# Fitting an antibody to an Acinetobacter DUF1456 protein

A leucine sits between two aspartates in a short loop of our target, a DUF1456 family protein from Acinetobacter. That greasy side chain with charged neighbours, together with the nearby helices, forms the site facing our antibody Fv.

Target sequence: MVKRRYYKPVTAETYRNLFDLDINGMRILEHLAATFCKSIYVRGGLEADRESCFRAGQNDVVQFILKQINRANDPNYKEQVND

Starting design: VH: QVQLVQSGAEVKKPGSSVKVSCKASGYDFTYYALHWVRQAPGQGLEWIGYIYPGYGEIEYNQKFKDKATITADESTNTAYMELSSLRSEDTAVYYCARITITNSYWGQGTLVTVSS VL: DIQMTQSPSTLSASVGDRVTITCSASSSNGFYHWYQQKPGKAPKLLIYTHTNLASGVPARFSGSGSGTEFTLTISSLQPDDFATYYCHQLRGFITTFGQGTKVEVK

Structure prediction before any mutation:
């Protein structure tokens, strides 16, 4: 089946369809989580504090994806257009 | 809304078989893995296997590979699990569940009692 | 094959207690969840993907941990919280449950 291509805004359902309903998307997200969602706090002064902030940023990207998936699975979800 | 409605309780003799049904509604049946999980009296949850109708995939926990047969009928949005050569140890509540990364929906459970 | 081991198997507690349940996994891959189950009911999801509170779950529940070690904490136990708790791993579509932790009245 051939579908016409057109640009659609990204929604929470776009994330769910890619990462929760597709086995390859799920495996990619598992890998991203394993890679970037390690312990955030690093001991050792100023340089460790910067590393902790950097790790928090890495974790936040994965958490954002998970929150979009959860939003799409939530019966009270309201569609949000991101352009 | 997602609902999973299972068939009623069964009382069976050892050596017989049973087929439990799980009728799904409120979502596209072909796009989600549907799992079977059992719980013997006073015991924990044991995963039996899943079926993913859209990929045509079925996988079993090795423990249940020769005990359970999971199938689906996409025309009725119904999954089935057949248990063969029943023994008293197979007495349990059997659940179907749609399990995703962020939520799950569970059937009400089907009690299968195997008694002499 | 993944093994999930919970500790303790049974926990006696009083209303108001801080309750901690630990889960160890044989592998660090996958998504880790926590479930609550009461007698005669299907399991209810509490925590998804290690630390995220499921919809409608009270804030006294929290999840923590990374790698192969995960913790469920109830900050102040309520009467409704006497139940059995399971850790759970989802890896692809394969799933594994821990043996469970029963939280009982002291």
């Amino acid at each position: 089946m051939v579908k016409r291509r057109y640009y659609k805004p990204v929604t929470a359902e776009t994330y769910r369809n890619l990462f929760d309903l597709d086995i390859n998307g799920m495996r990619i997200l598992e890998h991203l989580a394993a890679t970037f969602c390690k312990s955030i706090y690093v001991r050792g002064g100023l340089e460790a504090d910067r590393e902790s902030c950097f790790r928090a940023g890495q974790n936040d990207v994965v958490q954002f994806i998970l929150k979009q998936i959860n939003r799409a699975n939530d019966p009270n979800y309201k569609e949000q257009v991101n352009d | 809304q997602v609902q999973l409605v299972q068939s009623g309780a069964e009382v069976k003799k050892p050596g017989s078989s049973v087929k439990v049904s799980c009728k799904a509604s409120g979502y596209d049946f072909t796009y989600y893995a549907l799992h079977w999980v059992r719980q013997a009296p006073g015991q924990g949850l044991e995963w039996i296997g899943y079926i993913y109708p859209g990929y045509g995939e079925i996988e079993y926990n090795q423990k249940f590979k020769d005990k359970a047969t999971i199938t689906a009928d996409e025309s009725t949005n119904t999954a089935y699990m057949e248990l063969s050569s029943l023994r008293s140890e197979d007495t349990a509540v059997y659940y179907c569940a749609r399990i995703t990364i962020t939520n799950s929906y569970w059937g009400q459970g089907t009690l299968v009692t195997v008694s002499s | 094959d993944i093994q999930m081991t919970q500790s303790p198997s049974t926990l006696s507690a009083s209303v108001g207690d801080r309750v901690t349940i630990t889960c160890s996994a044989s592998s660090s891959n996958g998504f880790y969840h926590w479930y609550q189950q009461k007698p005669g009911k299907a399991p209810k999801l509490l925590i998804y993907t290690h630390t995220n509170l499921a919809s409608g779950v009270p804030a006294r529940f929290s999840g923590s941990g990374s790698g192969t070690e995960f913790t469920l904490t109830i900050s102040s136990l309520q009467p409704d919280d006497f139940a059995t708790y399971y850790c759970h791993q989802l890896r692809g579509f394969i799933t594994t449950f821990g043996q469970g932790t029963k939280v009982e009245v002291k």

Every structure and every effect on binding here is a computed estimate, and none has been measured. Antibody residues carry H: or L: for the heavy or light chain and are numbered sequentially along each. Residues without a prefix belong to the target. Each round is compared with the reference, the best design so far.

1. In CDR-L3, L:Arg91 only grazes Glu30. How does L:R91S change affinity? Result: predicted affinity is about the same, and the reference stays. The serine hydrogen-bonds to Glu30, perhaps just making up for the lost charge attraction.

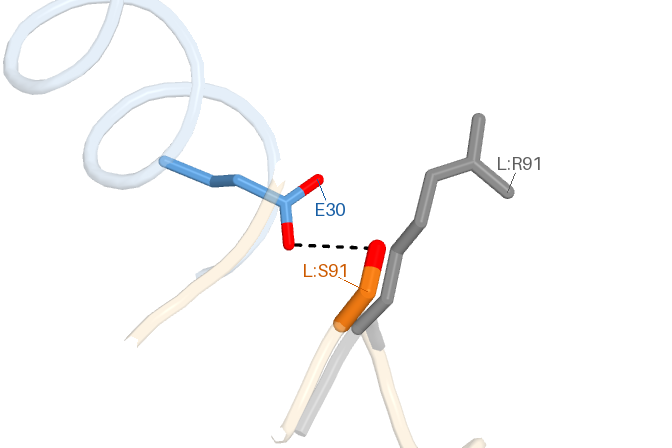
L:R91S beside Glu30, with the old side chain gray, the new one orange and the target's residues blue. These views use one predicted model apiece and draw its polar contacts as dashes; some don't hold up in repeat predictions, and the text doesn't count them.

2. H:Tyr32 hydrogen-bonds to Arg16 and touches Leu21, H:Thr102 meets Ile69, Asn70 and Asn73, and L:Tyr48 hydrogen-bonds to Asn70. What happens to binding with H:Y32W + H:T102Y + L:Y48Q? Result: it is predicted to fall sharply. No reliable pose emerges. Three hydrogen-bonding side chains change together, so none can be singled out.

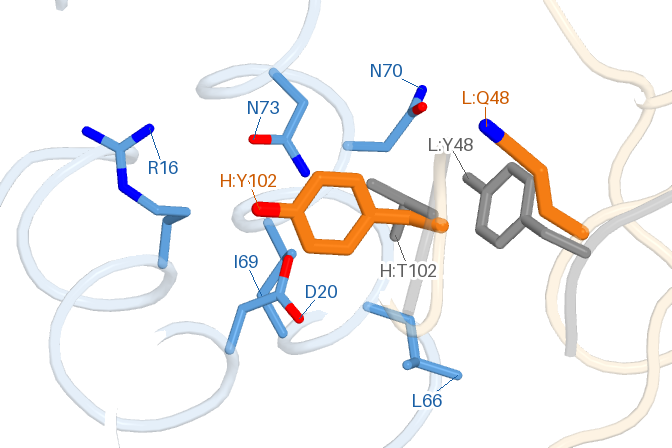
H:T102Y + L:Y48Q laid onto the earlier pose, near Ile69, Asn70 and Asn73.

3. In CDR-H1, H:Tyr31 brushes Leu21. Does binding drop with H:Y31D? Result: no, it is expected to hold steady. The aspartate only skims Arg16 and Leu21, which suggests that neither side chain contributes much.

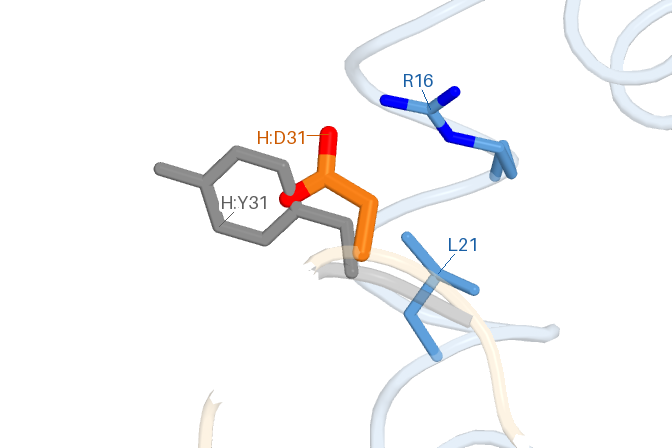
H:Y31D near Arg16 and Leu21, with the old binder laid onto the new pose.

4. H:Ala33 has no lasting contact, while L:Asn29 grazes Ala34 and L:Leu90 grazes Glu30. Does H:A33R + L:N29V + L:L90F bring stronger binding? Result: yes, predicted binding is much stronger, and this becomes the reference. H:Arg33 hydrogen-bonds to the Leu21 backbone, L:Phe90 rests against Met26, and L:Val29 has no steady partner. L:Phe31 also gains Ala33, and L:Phe93 gains Asp20 and Asp22. Arginine's reach and an aromatic ring's fit against methionine plausibly help, though their shares cannot be separated.

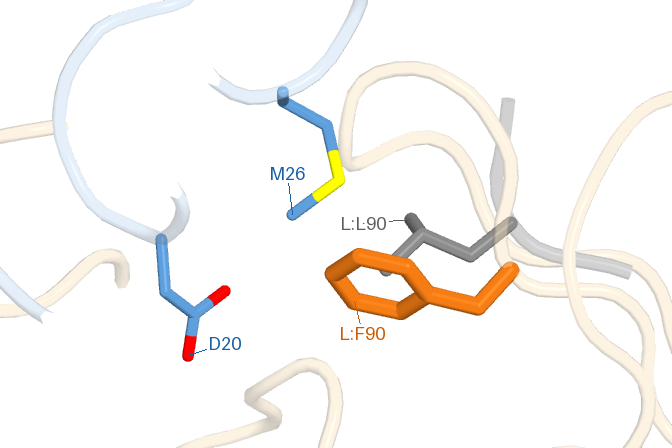
L:L90F with Asp20 and Met26.

5. H:Ile101 touches Asp20, Met26, Leu66 and Ile69, H:Thr102 hydrogen-bonds to Asn70 and Asn73, and L:Phe93 covers Asp20 through Ile23 plus Met26. With H:I101Y + H:T102L + L:F93W, would binding remain the same? Result: no, it is predicted to decrease greatly. The pose shifts. Both new aromatics hydrogen-bond to Asp20 and H:Arg33 forms a salt bridge with it, but the threonine's bonds and the phenylalanine's broad packing disappear. The added bulk may push the antibody out of a better fit.

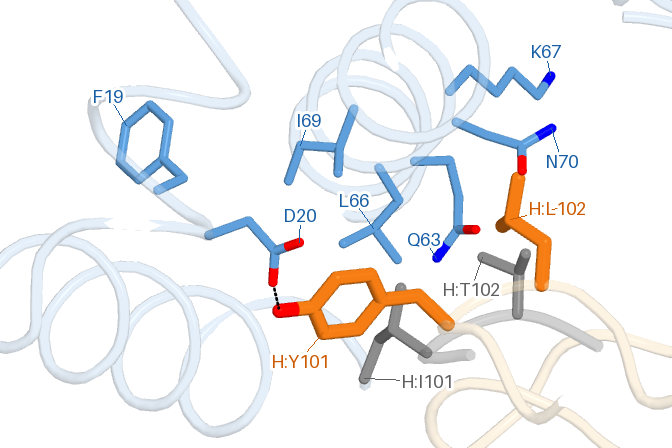
H:I101Y + H:T102L near Asp20, Leu66, Lys67 and Asn70, with the old binder laid onto the new pose.

6. In the current reference, H:Tyr55 of CDR-H2 has no stable contact. How does H:Y55Q change affinity? Result: the prediction leaves it about unchanged. Glutamine finds no partner either, and the contacts around Arg16 merely rearrange. The round 4 design remains the reference.

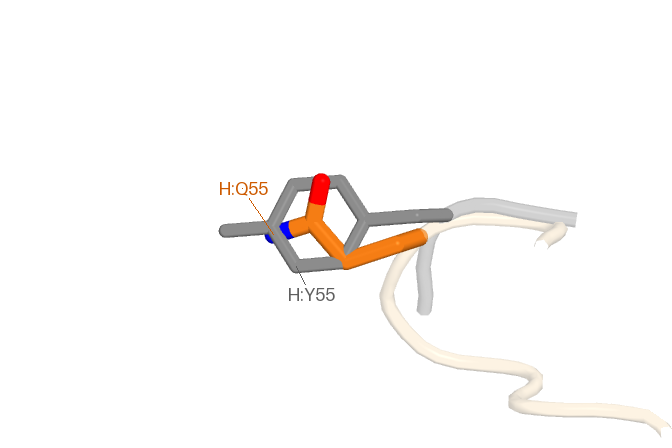
H:Y55Q, with no target residue close enough to draw.

7. L:Gly92 hydrogen-bonds to Glu30 through its backbone. What happens to binding with L:G92A? Result: modelled binding stays put. Alanine keeps the same backbone bond, and there is apparently room for its methyl group.

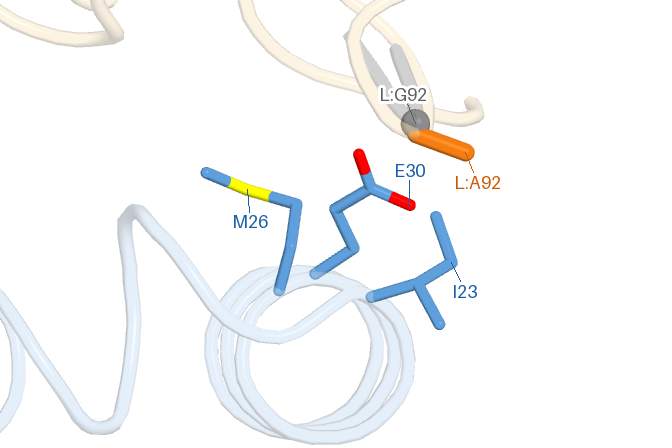
L:G92A with Ile23, Met26 and Glu30.

8. H:Arg33 reaches from CDR-H1 to the Leu21 backbone. Does binding drop with H:R33F? Result: yes, predicted binding drops steeply. Phenylalanine hardly reaches Leu21, and H:Tyr52 loses its packing there too. A likely cause is that the ring cannot replace arginine's hydrogen bond.

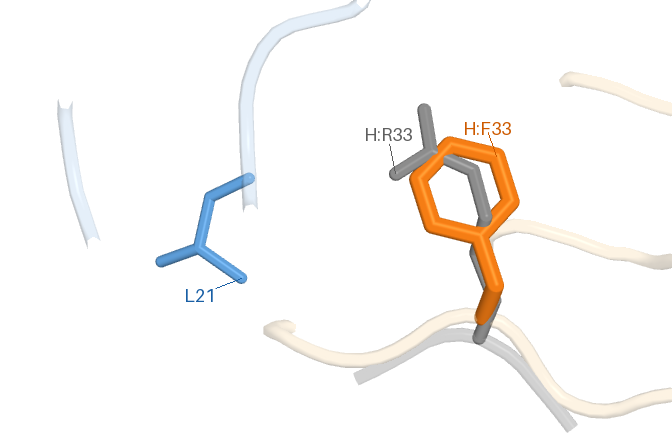
H:R33F beside Leu21.

9. The reference still has H:Arg33 bonded to the Leu21 backbone. Does H:R33W bring stronger binding? Result: no, binding is predicted to be far weaker. There is no dependable pose to inspect. Tryptophan can donate a hydrogen bond, but its rigid bulk may prevent it from reaching where arginine does.

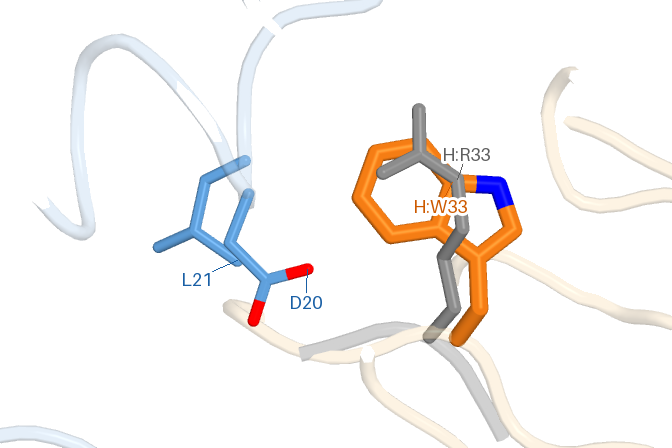
H:R33W with Asp20 and Leu21.

10. In CDR-H2, H:Tyr52 leans on Leu21. If H:Y52L were the only difference, would binding remain the same? Result: no, it is predicted to increase, and this becomes the reference. Leucine keeps the Leu21 contact, while H:Tyr32 loses a hydrogen bond to Asn73. A smaller nonpolar side chain may sit more comfortably here, but the contacts do not explain the gain.

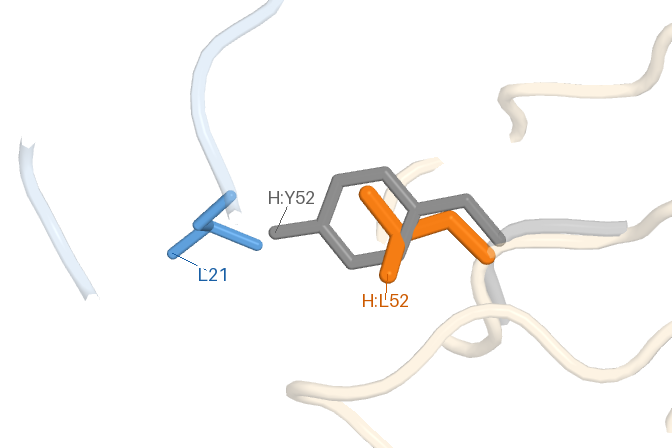
H:Y52L beside Leu21.

11. L:Arg91 still only brushes Glu30. How does L:R91S change affinity in this new background? Result: computed affinity is about level, so arginine stays. Serine again bonds to Glu30 without evident benefit, and L:Tyr48 loses its packing against Asn70.

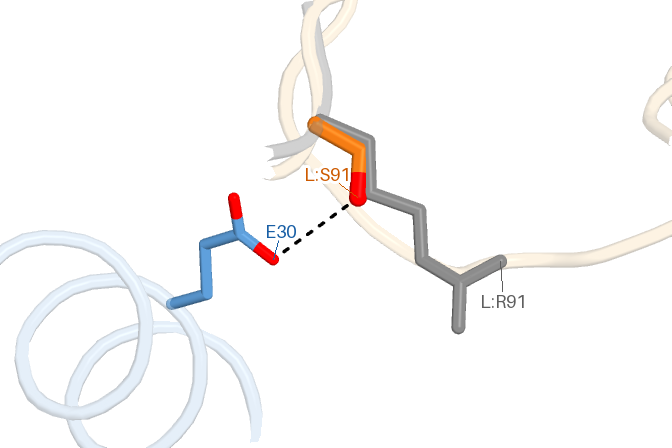
L:R91S beside Glu30.

12. In CDR-H3, H:Thr100 lies against Asn73 and hydrogen-bonds to it. What happens to binding with H:T100G? Result: it is predicted to go down. Glycine only grazes Asp20, and the next three antibody residues each lose an interaction, with Ile69, Asn70 and Asn73 respectively. Its flexibility may loosen the loop's hold on that helix.

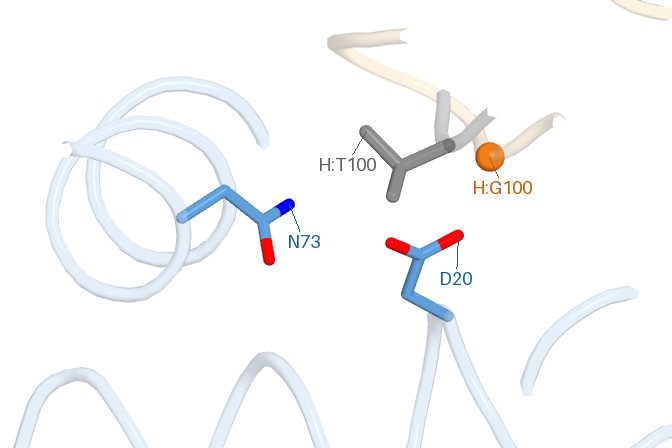
H:T100G with Asp20 and Asn73.

13. H:Thr100 holds Asn73, L:Ala54 has no steady partner, and L:Phe93 spans the Leu21 loop, Ile23 and Met26. Does binding drop with H:T100G + L:A54Q + L:F93Y? Result: yes, modelled binding drops. Neither the glycine nor the glutamine keeps a contact. L:Tyr93 bonds to Asp20 but packs only against Met26. Since H:T100G is unfavourable alone, the other changes need not be at fault.

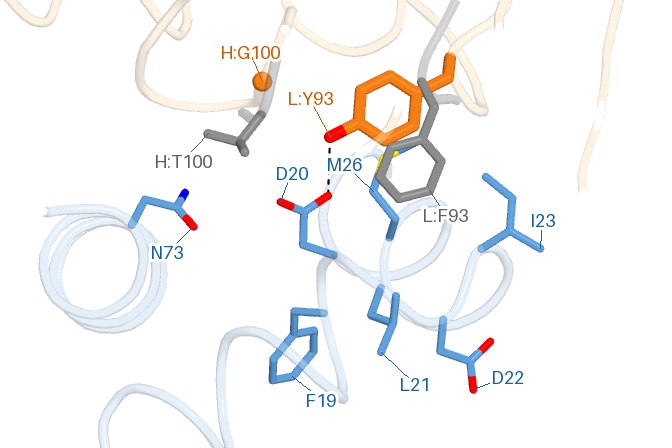
L:F93Y + H:T100G with Asp20, Leu21, Met26 and Asn73.

14. The ring of L:Phe93 lies across Asp20, Leu21, Asp22, Ile23 and Met26. Does L:F93D bring stronger binding? Result: no, predicted binding weakens. Aspartate keeps Ile23 and forms a salt bridge with Arg27, but the other packing goes, as does the L:Gly92 bond to Glu30. L:Arg91 also ends up near the like-charged Arg27. The salt bridge seems too little to cover these costs.

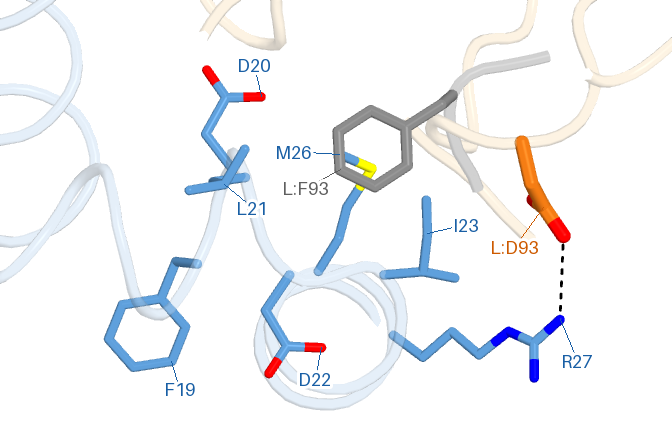
L:F93D with Asp20 through Ile23, Met26 and Arg27.

15. The H:Tyr31 backbone bonds to Arg16, H:Arg33 bonds to the Leu21 backbone, and H:Ile101 nestles among Asp20, Met26 and Ile69. With H:Y31V + H:R33E + H:I101H, would binding remain the same? Result: no, a large decrease is predicted. The pose is uncertain. An acid near the acidic loop and a polar ring in a largely greasy spot are both plausible causes.

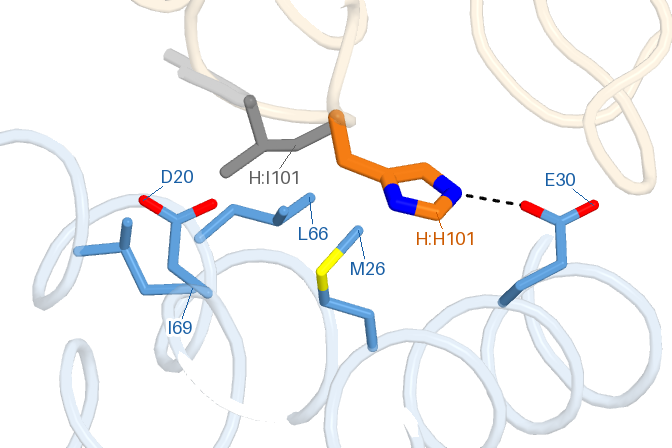
H:I101H with Asp20, Met26, Glu30, Leu66 and Ile69.

16. H:Asn103 touches Asn73 and hydrogen-bonds to its backbone. How does H:N103D change affinity? Result: it is expected to stay about the same, and the change is not kept. Aspartate only skims Asn73 and Asp74, but H:Tyr32 regains a bond to Asn73, which may compensate.

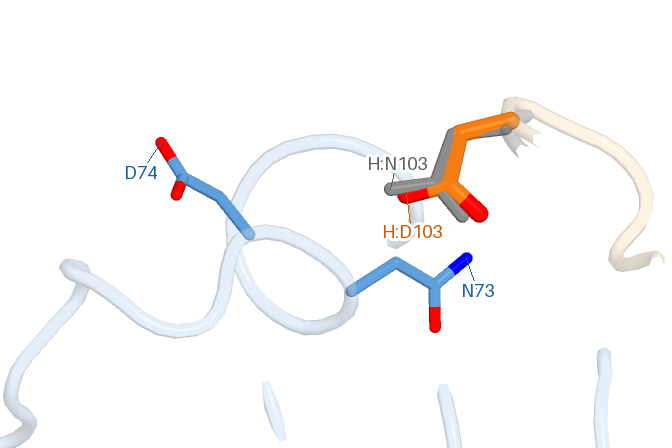
H:N103D with Asn73 and Asp74.

17. H:Glu57 has no lasting contact, H:Thr100 bonds to Asn73, and L:Phe90 presses on Met26. What happens to binding with H:E57D + H:T100Y + L:F90K? Result: predicted binding plunges, with no trustworthy pose. Tyrosine may crowd CDR-H3, or lysine may bury a charge beside methionine, but neither is tested alone.

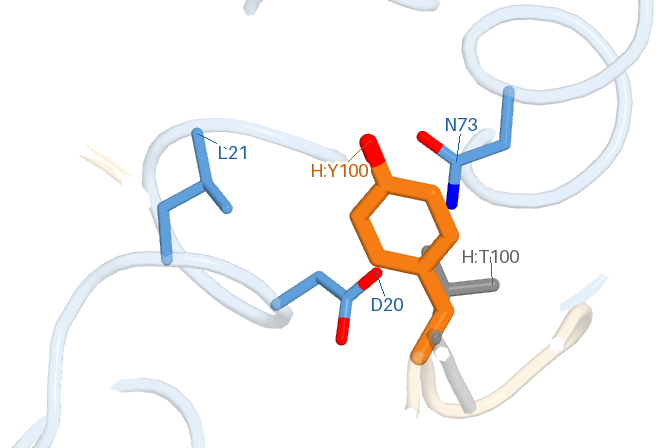
H:T100Y with Asp20, Leu21 and Asn73.

18. H:Tyr32 rests on Arg16, L:Gly30 grazes Glu30, and L:Phe93 covers the Leu21 loop. Does binding drop with H:Y32K + L:G30R + L:F93W? Result: yes, it is predicted to drop a long way. Without a reliable pose, repulsion between lysine and Arg16 and crowding by the larger light-chain residues remain guesses.

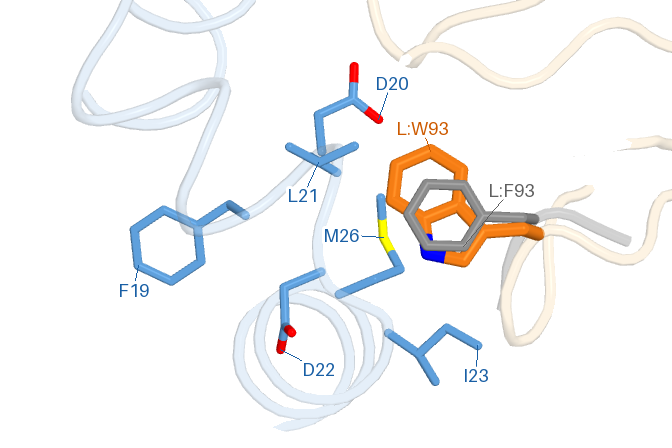
L:F93W laid onto the earlier pose, near Phe19 through Ile23 and Met26.

The best design is the one from round 10, carrying H:A33R + H:Y52L + L:N29V + L:L90F. It is predicted to bind far better than the start, with moderate confidence in the modelled interface.

Final design: VH: QVQLVQSGAEVKKPGSSVKVSCKASGYDFTYYRLHWVRQAPGQGLEWIGYILPGYGEIEYNQKFKDKATITADESTNTAYMELSSLRSEDTAVYYCARITITNSYWGQGTLVTVSS VL: DIQMTQSPSTLSASVGDRVTITCSASSSVGFYHWYQQKPGKAPKLLIYTHTNLASGVPARFSGSGSGTEFTLTISSLQPDDFATYYCHQFRGFITTFGQGTKVEVK

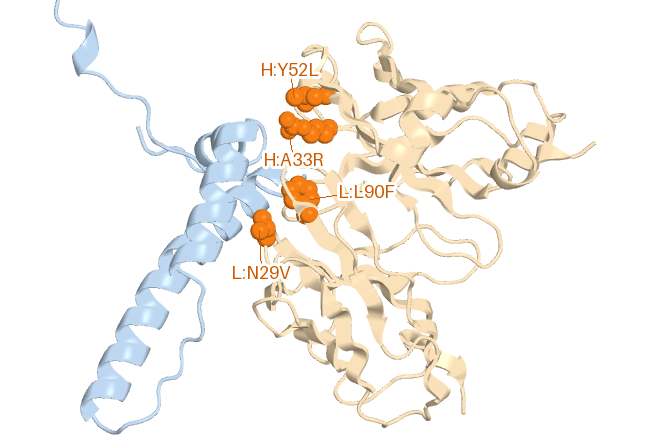
The final complex, with the target pale blue, the binder pale orange and side chains that differ from the start as orange spheres.

So what does this target want? At the Leu21 loop, the predictions favour a long hydrogen-bond donor, H:Arg33, reaching the backbone, and a compact nonpolar partner, H:Leu52. Around Met26 they favour the hydrophobic group of H:Ile101, L:Phe90 and L:Phe93, the last also covering the loop. Along Asn70 and Asn73 they favour small polar side chains, H:Thr100 and H:Thr102. The preferences at H:Ile101, H:Thr102 and L:Phe90 are less certain, because those positions change only in combinations.

The predictions argue against aromatics in place of H:Arg33, glycine in place of H:Thr100, aspartate in place of L:Phe93, and replacing several well-seated side chains at once. They tolerate the single changes tried at H:Tyr31, H:Tyr55, H:Asn103, L:Arg91 and L:Gly92, but show no gain there. On this surface, a new hydrogen bond or salt bridge seems a poor trade for broad, close packing.